# Replacements in a nanobody against ferrous iron transport protein A

The target was bacterial ferrous iron transport protein A: MPPLRLRATPGATMDTQPDSMGAEQARSEGRAIPLTQLPSGAQARVVRVVHDADGHWRKLSALGIVPGTMLQLVQRFPTYALRTGLAMVAIDKQLAALIEVEPL

The starting nanobody, numbered sequentially along its chain, was: QVQLQESGGGLVQPGGSLRLSCIASGRTISTDEVGWFRQVPGKERTFVSGINGNDGSTYYVNSVKGRFTISRDRAKNTVYLQMNSLKPEDTAVYYCAADDPSTSEDYWGQGTQVTVSS

Predicted structure:
Amino acid sequence: MPPLRLRATPGATMDTQPDSMGAEQARSEGRAIPLTQLPSGAQARVVRVVHDADGHWRKLSALGIVPGTMLQLVQRFPTYALRTGLAMVAIDKQLAALIEVEPL
Amino acid sequence: QVQLQESGGGLVQPGGSLRLSCIASGRTISTDEVGWFRQVPGKERTFVSGINGNDGSTYYVNSVKGRFTISRDRAKNTVYLQMNSLKPEDTAVYYCAADDPSTSEDYWGQGTQVTVSS
Repeated sequence: MPPLRLRATPGATMDTQPDSMGAEQARSEGRAIPLTQLPSGAQARVVRVVHDADGHWRKLSALGIVPGTMLQLVQRFPTYALRTGLAMVAIDKQLAALIEVEPL
Repeated sequence: QVQLQESGGGLVQPGGSLRLSCIASGRTISTDEVGWFRQVPGKERTFVSGINGNDGSTYYVNSVKGRFTISRDRAKNTVYLQMNSLKPEDTAVYYCAADDPSTSEDYWGQGTQVTVSS
């Protein structure tokens, strides 16, 4: 398998907002993390999917994992199992590392 | 730099019990997700059971549910696999693995042999 070229870009979608919401979003902006570092059982919102040079990110899009997707990391063994709405998705760690999330 | 060491394997008759230990050194693994795997010679390693580092939830492959129990002793930095009602098809080398949520690395032990035979 060719090595992944990863580029971590912090979430920068800044939308509109009310004052109290702005403080909440400012506190959470520095907390985007790779999915591999989300504690098992936790829920998160996908902020960004890193577009690797080899195009592996397209597999995630085909599975419905895009910015805005809500997911839960269910378990890490034997592979990363994610709940996305009504679906359960299994991806390896290399794919999981392309997903940046904001914990809820 | 965690090191994992399995122990507790051996030869046992069908219907017997064994308790495997996965002892960690180098750092605590109390928040790591830990899994047990097994491998029969000539075949790929397969998953057996896991324990969540966050809330301690456990999960099992269907063939061992009700017979095997994974547990954790945080004070001893150890994860156990209690194996009851053992069958010849449970014969394998058993490995533990740890997935640290703060890094992307998996750590593996050296394995312990379990043989279920009359």

All structures and effects on binding are a model's predictions, presumably reasonable but never measured.

## E33D, P101Y and D106E

Binder E33 hydrogen-bonded to target S40 and the R76 backbone, and lay against R76 and F77. Binder P101 grazed target T36, Q37 and R76, while binder D106 formed a salt bridge with target K93.

Predicted affinity increased, and this variant became the running best. The shorter D33 kept the S40 bond and formed a salt bridge with target R76, which binder D99 lost. Y101 spread over target Q37, P39 and R76, whereas E106 only brushed F77 and K93. The tyrosine's broad contact plausibly helped, although no replacement was tested alone.

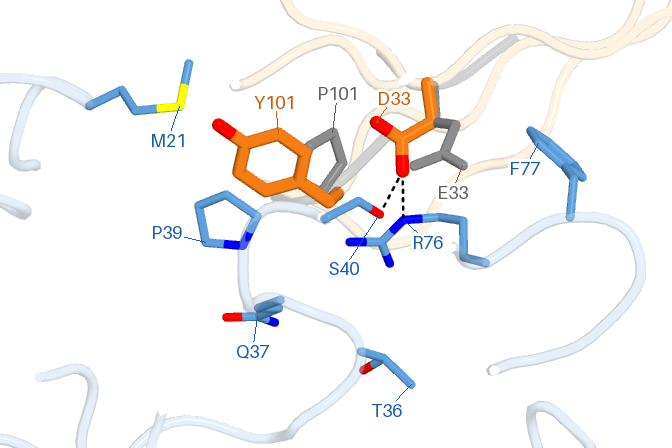
E33D and P101Y, with old side chains gray, new ones orange, and target residues including Q37, P39, S40 and R76 blue. The close-ups each come from a single predicted structure, whose polar contacts are dashed; a bond that most other predictions lack is treated as absent in the text.

## D55Y, D99K and S104E

Binder D55 skimmed target S40 and G41. Binder D99 touched target R76 and F77 and paired with K93, while binder S104 hydrogen-bonded to target T36 and K93.

The variant greatly underperformed in silico, with no reliable pose. A lysine beside the positive R76 and K93 may have been repelled.

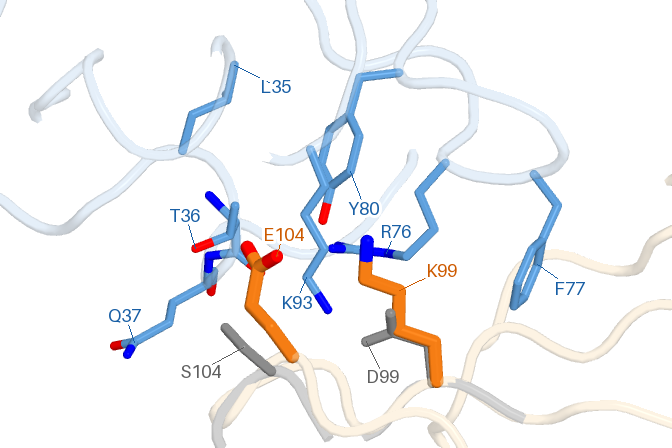
D99K and S104E overlaid on the earlier pose, near target T36, R76 and K93.

## D99Y and S102N

Binder D99 lay by target R76, F77 and K93, and binder S102 grazed target Q37.

Predicted affinity fell sharply, and the binder could not be placed with confidence. Exchanging a small acid for a bulky ring probably suited this basic patch poorly.

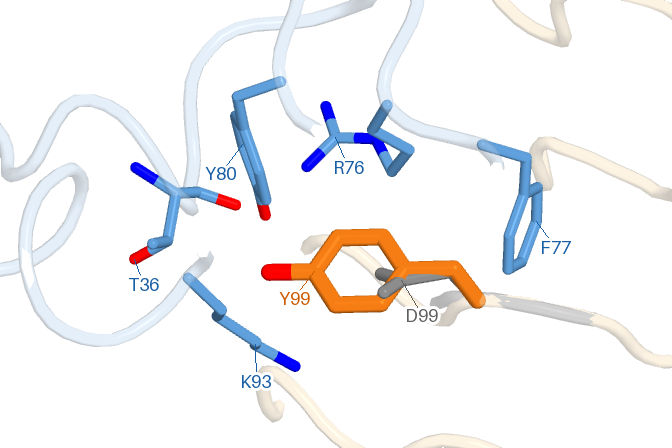
D99Y overlaid on the earlier pose, near target R76, F77 and K93.

## A97Y, S102R and E105K

In the binder's CDR3 loop, A97 rested on target F77, S102 brushed target Q37, and E105 had no lasting contact.

This variant was far inferior by the score. Y97 still met F77, but the pose shifted, and binder N52 and N54 lost contacts with target S40, V74 and P39. Added positive charge near a basic surface may have been responsible.

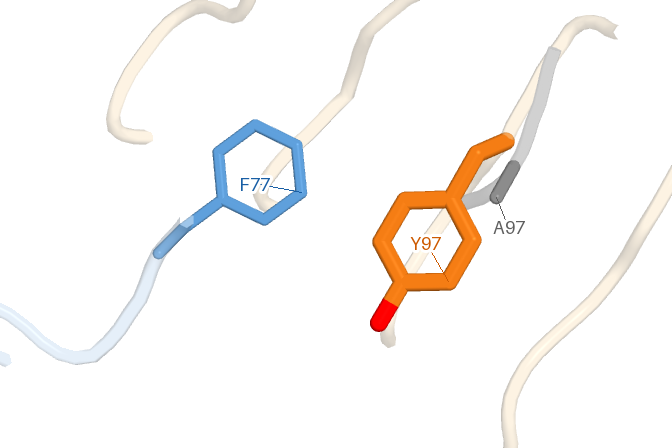
A97Y beside target F77, with the old binder overlaid on the new pose.

## D33N, Y59M and S102H

Binder D33 engaged target S40, R76 and F77. Binder Y59 lay on target Q75 and hydrogen-bonded to the F77 backbone, while binder S102 grazed target Q37.

The replacements were expected to reduce affinity greatly. No dependable pose emerged, perhaps because both the acid facing R76 and the ring covering Q75 were gone.

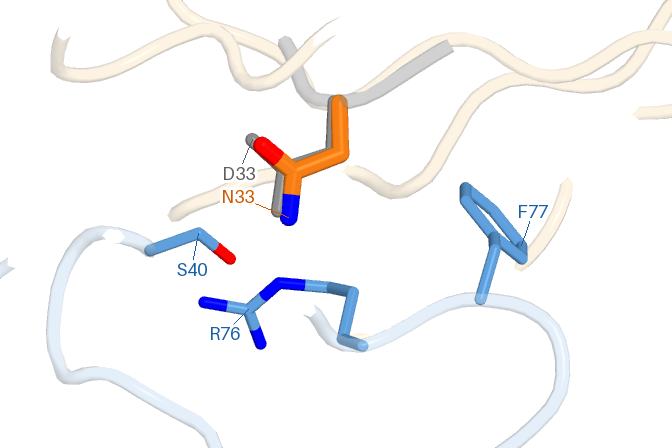
D33N overlaid on the earlier pose, near target S40, R76 and F77.

## G35A, Y59F and Y101F

On the binder, G35 skimmed target F77, Y59 met target Q75 and F77, and Y101 covered target Q37, P39 and R76.

Predicted affinity dropped steeply, leaving the pose uncertain. The tyrosine hydroxyls may have mattered, or the new methyl group may have crowded F77.

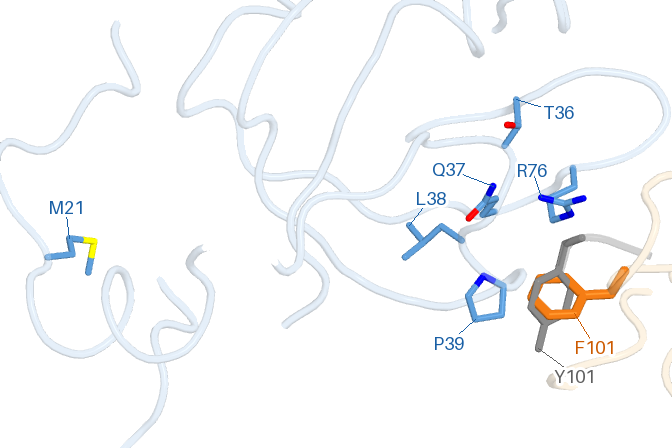
Y101F near target Q37, L38, P39 and R76.

## D55Y and Y59Q

Binder D55 lightly touched target S40 and G41, and binder Y59 contacted target Q75 and the F77 backbone.

The pair underperformed badly in silico and gave no trustworthy pose. Glutamine can form hydrogen bonds but probably could not reproduce tyrosine's shape; extra bulk at position 55 was another possible cause.

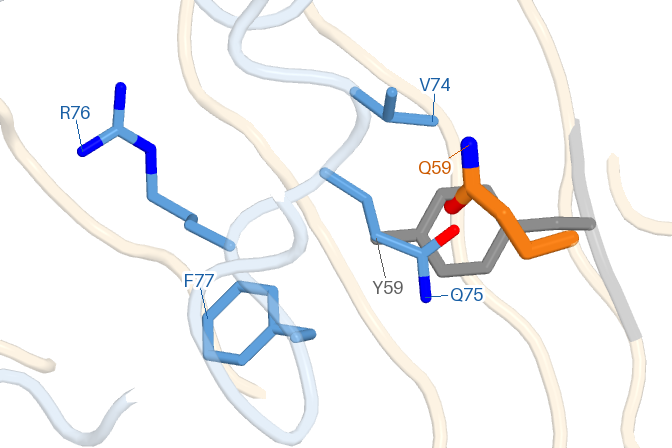
Y59Q overlaid on the earlier pose, near target Q75 and F77.

## T58P, A97Y and T103M

Binder A97 touched target F77, while binder T58 and T103 had no persistent contacts.

This variant was superior by the score and became the running best. Y97 lay against F77, and P58 and M103 still lacked steady contacts. Binder D99 regained its salt bridge with target R76, and binder Y101 reached target L38, though some packing on R76 and P39 was lost. Aromatic contact with F77 may have helped. Since A97Y also appeared in a much poorer variant, its companions evidently mattered.

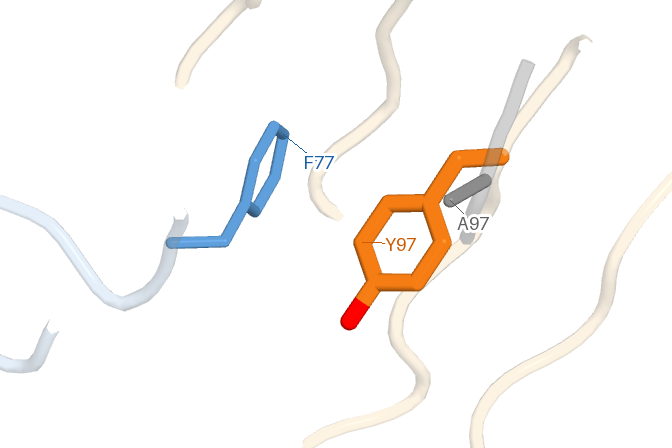
A97Y beside target F77.

## D33L, Y97W and D99L

Binder D33 and Y97 both touched target F77. D33 also hydrogen-bonded to target S40, and binder D99 paired with target R76.

A large decrease in predicted affinity followed, without a credible pose. Leucines could supply neither polar interaction, and tryptophan may have been too large.

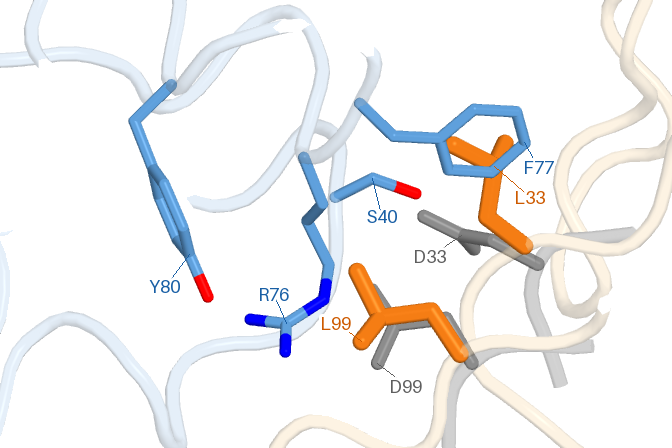
D33L and D99L overlaid on the earlier pose, near target S40, R76 and F77.

## N54R, D99Y and Y101W

On the binder, N54 grazed target S40, D99 paired with target R76, and Y101 covered target Q37, L38, P39 and R76.

By the score, this variant was much inferior, and its placement was unresolved. Removing an acid while adding an arginine and larger rings plausibly upset both charge and fit.

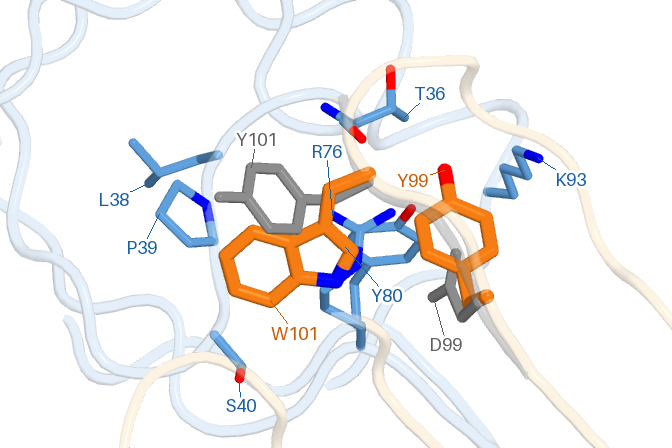
Y101W and D99Y overlaid on the earlier pose, near target P39, R76 and K93.

## Y59L and Y101L

Binder Y59 lay against target Q75 and F77, and binder Y101 against target Q37 through P39 and R76.

The leucines were expected to reduce affinity severely, and no convincing pose was found. Hydrophobicity alone apparently could not stand in for a flat, hydrogen-bonding side chain at one or both sites.

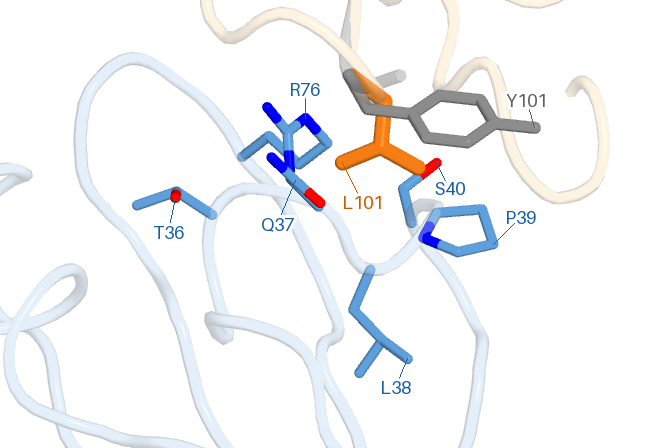
Y101L overlaid on the earlier pose, near target Q37, L38, P39 and R76.

## D99N and Y101I

Binder D99 formed a salt bridge with target R76, which binder Y101 also touched along with target Q37 through P39.

Predicted affinity decreased greatly. N99 made a hydrogen bond to R76 instead, I101 missed L38, and binder E106 lost a salt bridge with target K93. Asparagine resembles aspartate in shape, suggesting that charge mattered, though the lost ring could also explain the result.

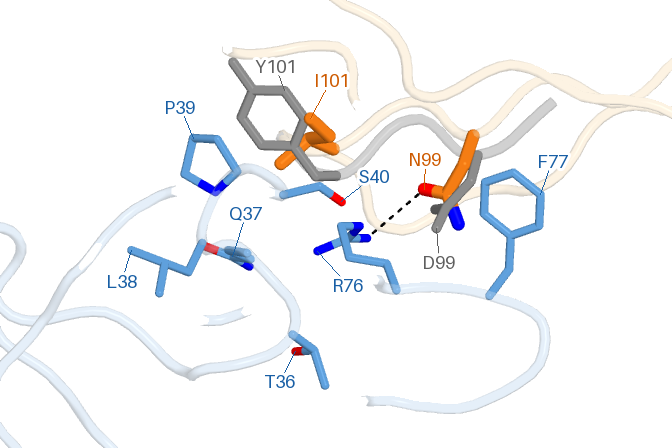
Y101I and D99N near target Q37, L38, P39 and R76.

## N52W, D99H and S104L

Binder N52 touched target S40 and hydrogen-bonded to the V74 backbone. Binder D99 paired with target R76, and binder S104 skimmed target T36, Q37 and K93.

The variant underperformed by a wide margin in silico, with no reliable placement. Crowding at position 52 and loss of the acid were both plausible causes.

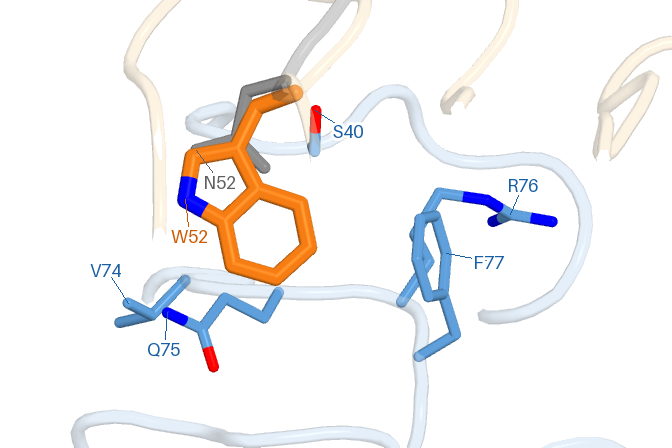
N52W overlaid on the earlier pose, near target S40, V74 and Q75.

## D55G and S102I

Binder D55 now had no lasting contact, and binder S102 brushed target Q37.

The pair was expected to enhance affinity and was carried into the running best. Neither new residue gained a contact. Binder D33 and D99 regained packing against target R76, although D99 lost its salt bridge. These contacts did not clearly explain the gain.

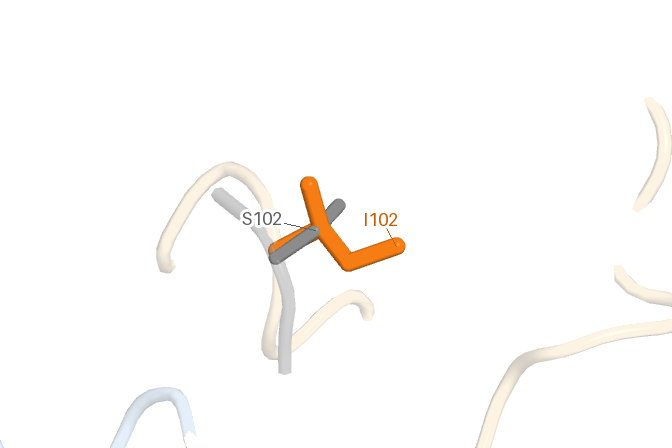
S102I, with no target residue near enough to be drawn.

## N54Y, Y59W and Y101T

Binder N54 hydrogen-bonded to the target S40 backbone. Binder Y59 met target Q75 and F77, and binder Y101 spanned target Q37 through P39 and R76.

Predicted affinity fell far below that of the running best. In a shifted pose, Y54 touched P39 and W59 preserved the tyrosine's contacts, but T101 retained only R76. Uncovering much of that target loop probably contributed.

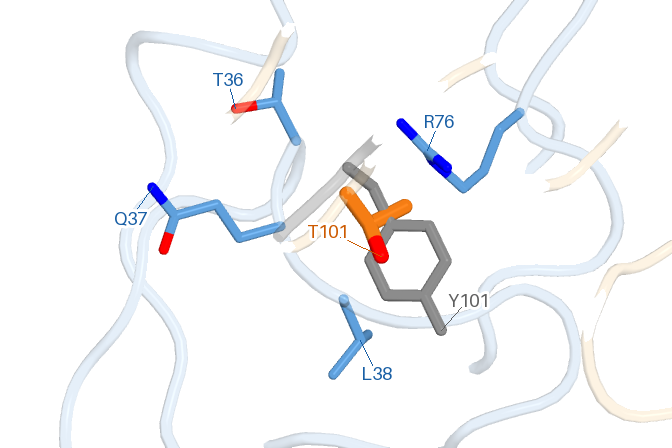
Y101T near target Q37, L38 and R76, with the old binder overlaid on the new pose.

## N54T, Y59H and Y101V

Binder N54 and Y59 hydrogen-bonded to the target backbone at S40 and F77, respectively, while binder Y101 covered target Q37 through P39 and R76.

The variant proved far inferior by the score and had no dependable pose. The smaller side chains may have fallen short of their partners.

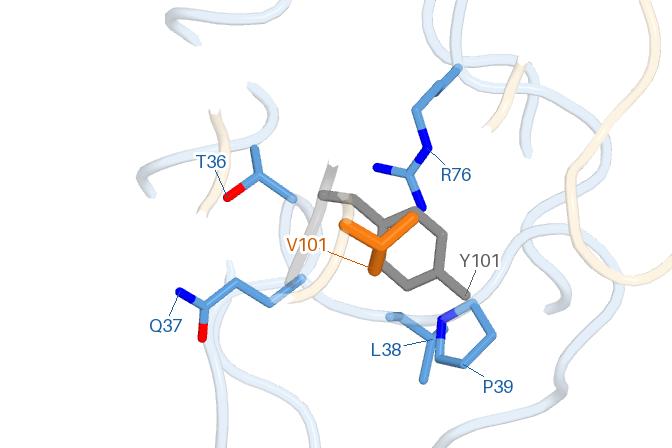
Y101V overlaid on the earlier pose, near target Q37, L38, P39 and R76.

## The resulting design

The overall best carried E33D, D55G, T58P, A97Y, P101Y, S102I, T103M and D106E. It far outperformed the start in silico and had a confidently predicted interface.

Its sequence was: QVQLQESGGGLVQPGGSLRLSCIASGRTISTDDVGWFRQVPGKERTFVSGINGNGGSPYYVNSVKGRFTISRDRAKNTVYLQMNSLKPEDTAVYYCYADDYIMSEEYWGQGTQVTVSS

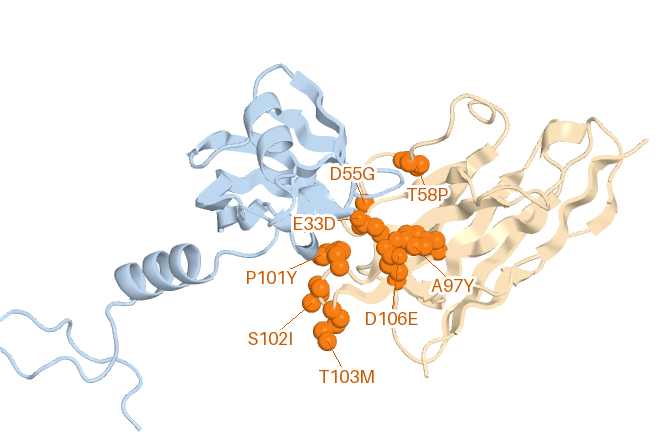
The whole complex, with the target pale blue, the binder pale orange, and side chains differing from the start as orange spheres.

## What this target wants from a binder

The predictions favored aromatic residues around target F77, supplied by binder F37, F47, Y59 and Y97. They favored acids facing the basic residues: binder D33 and D99 at target R76, and binder E106 at target K93. Tyrosine suited binder position 101, across target Q37 through P39, and position 59, where it combined packing with a backbone hydrogen bond. Small polar residues, binder N52 and N54, bonded to the target backbone at V74 and S40.

The predictions disfavored removing the acids at binder positions 33 and 99, adding positive charge to CDR3, replacing Y59 or Y101 even with other aromatics, and placing bulky residues at positions 52, 54 or 55. Because replacements always came in groups, each single-position preference remains an inference.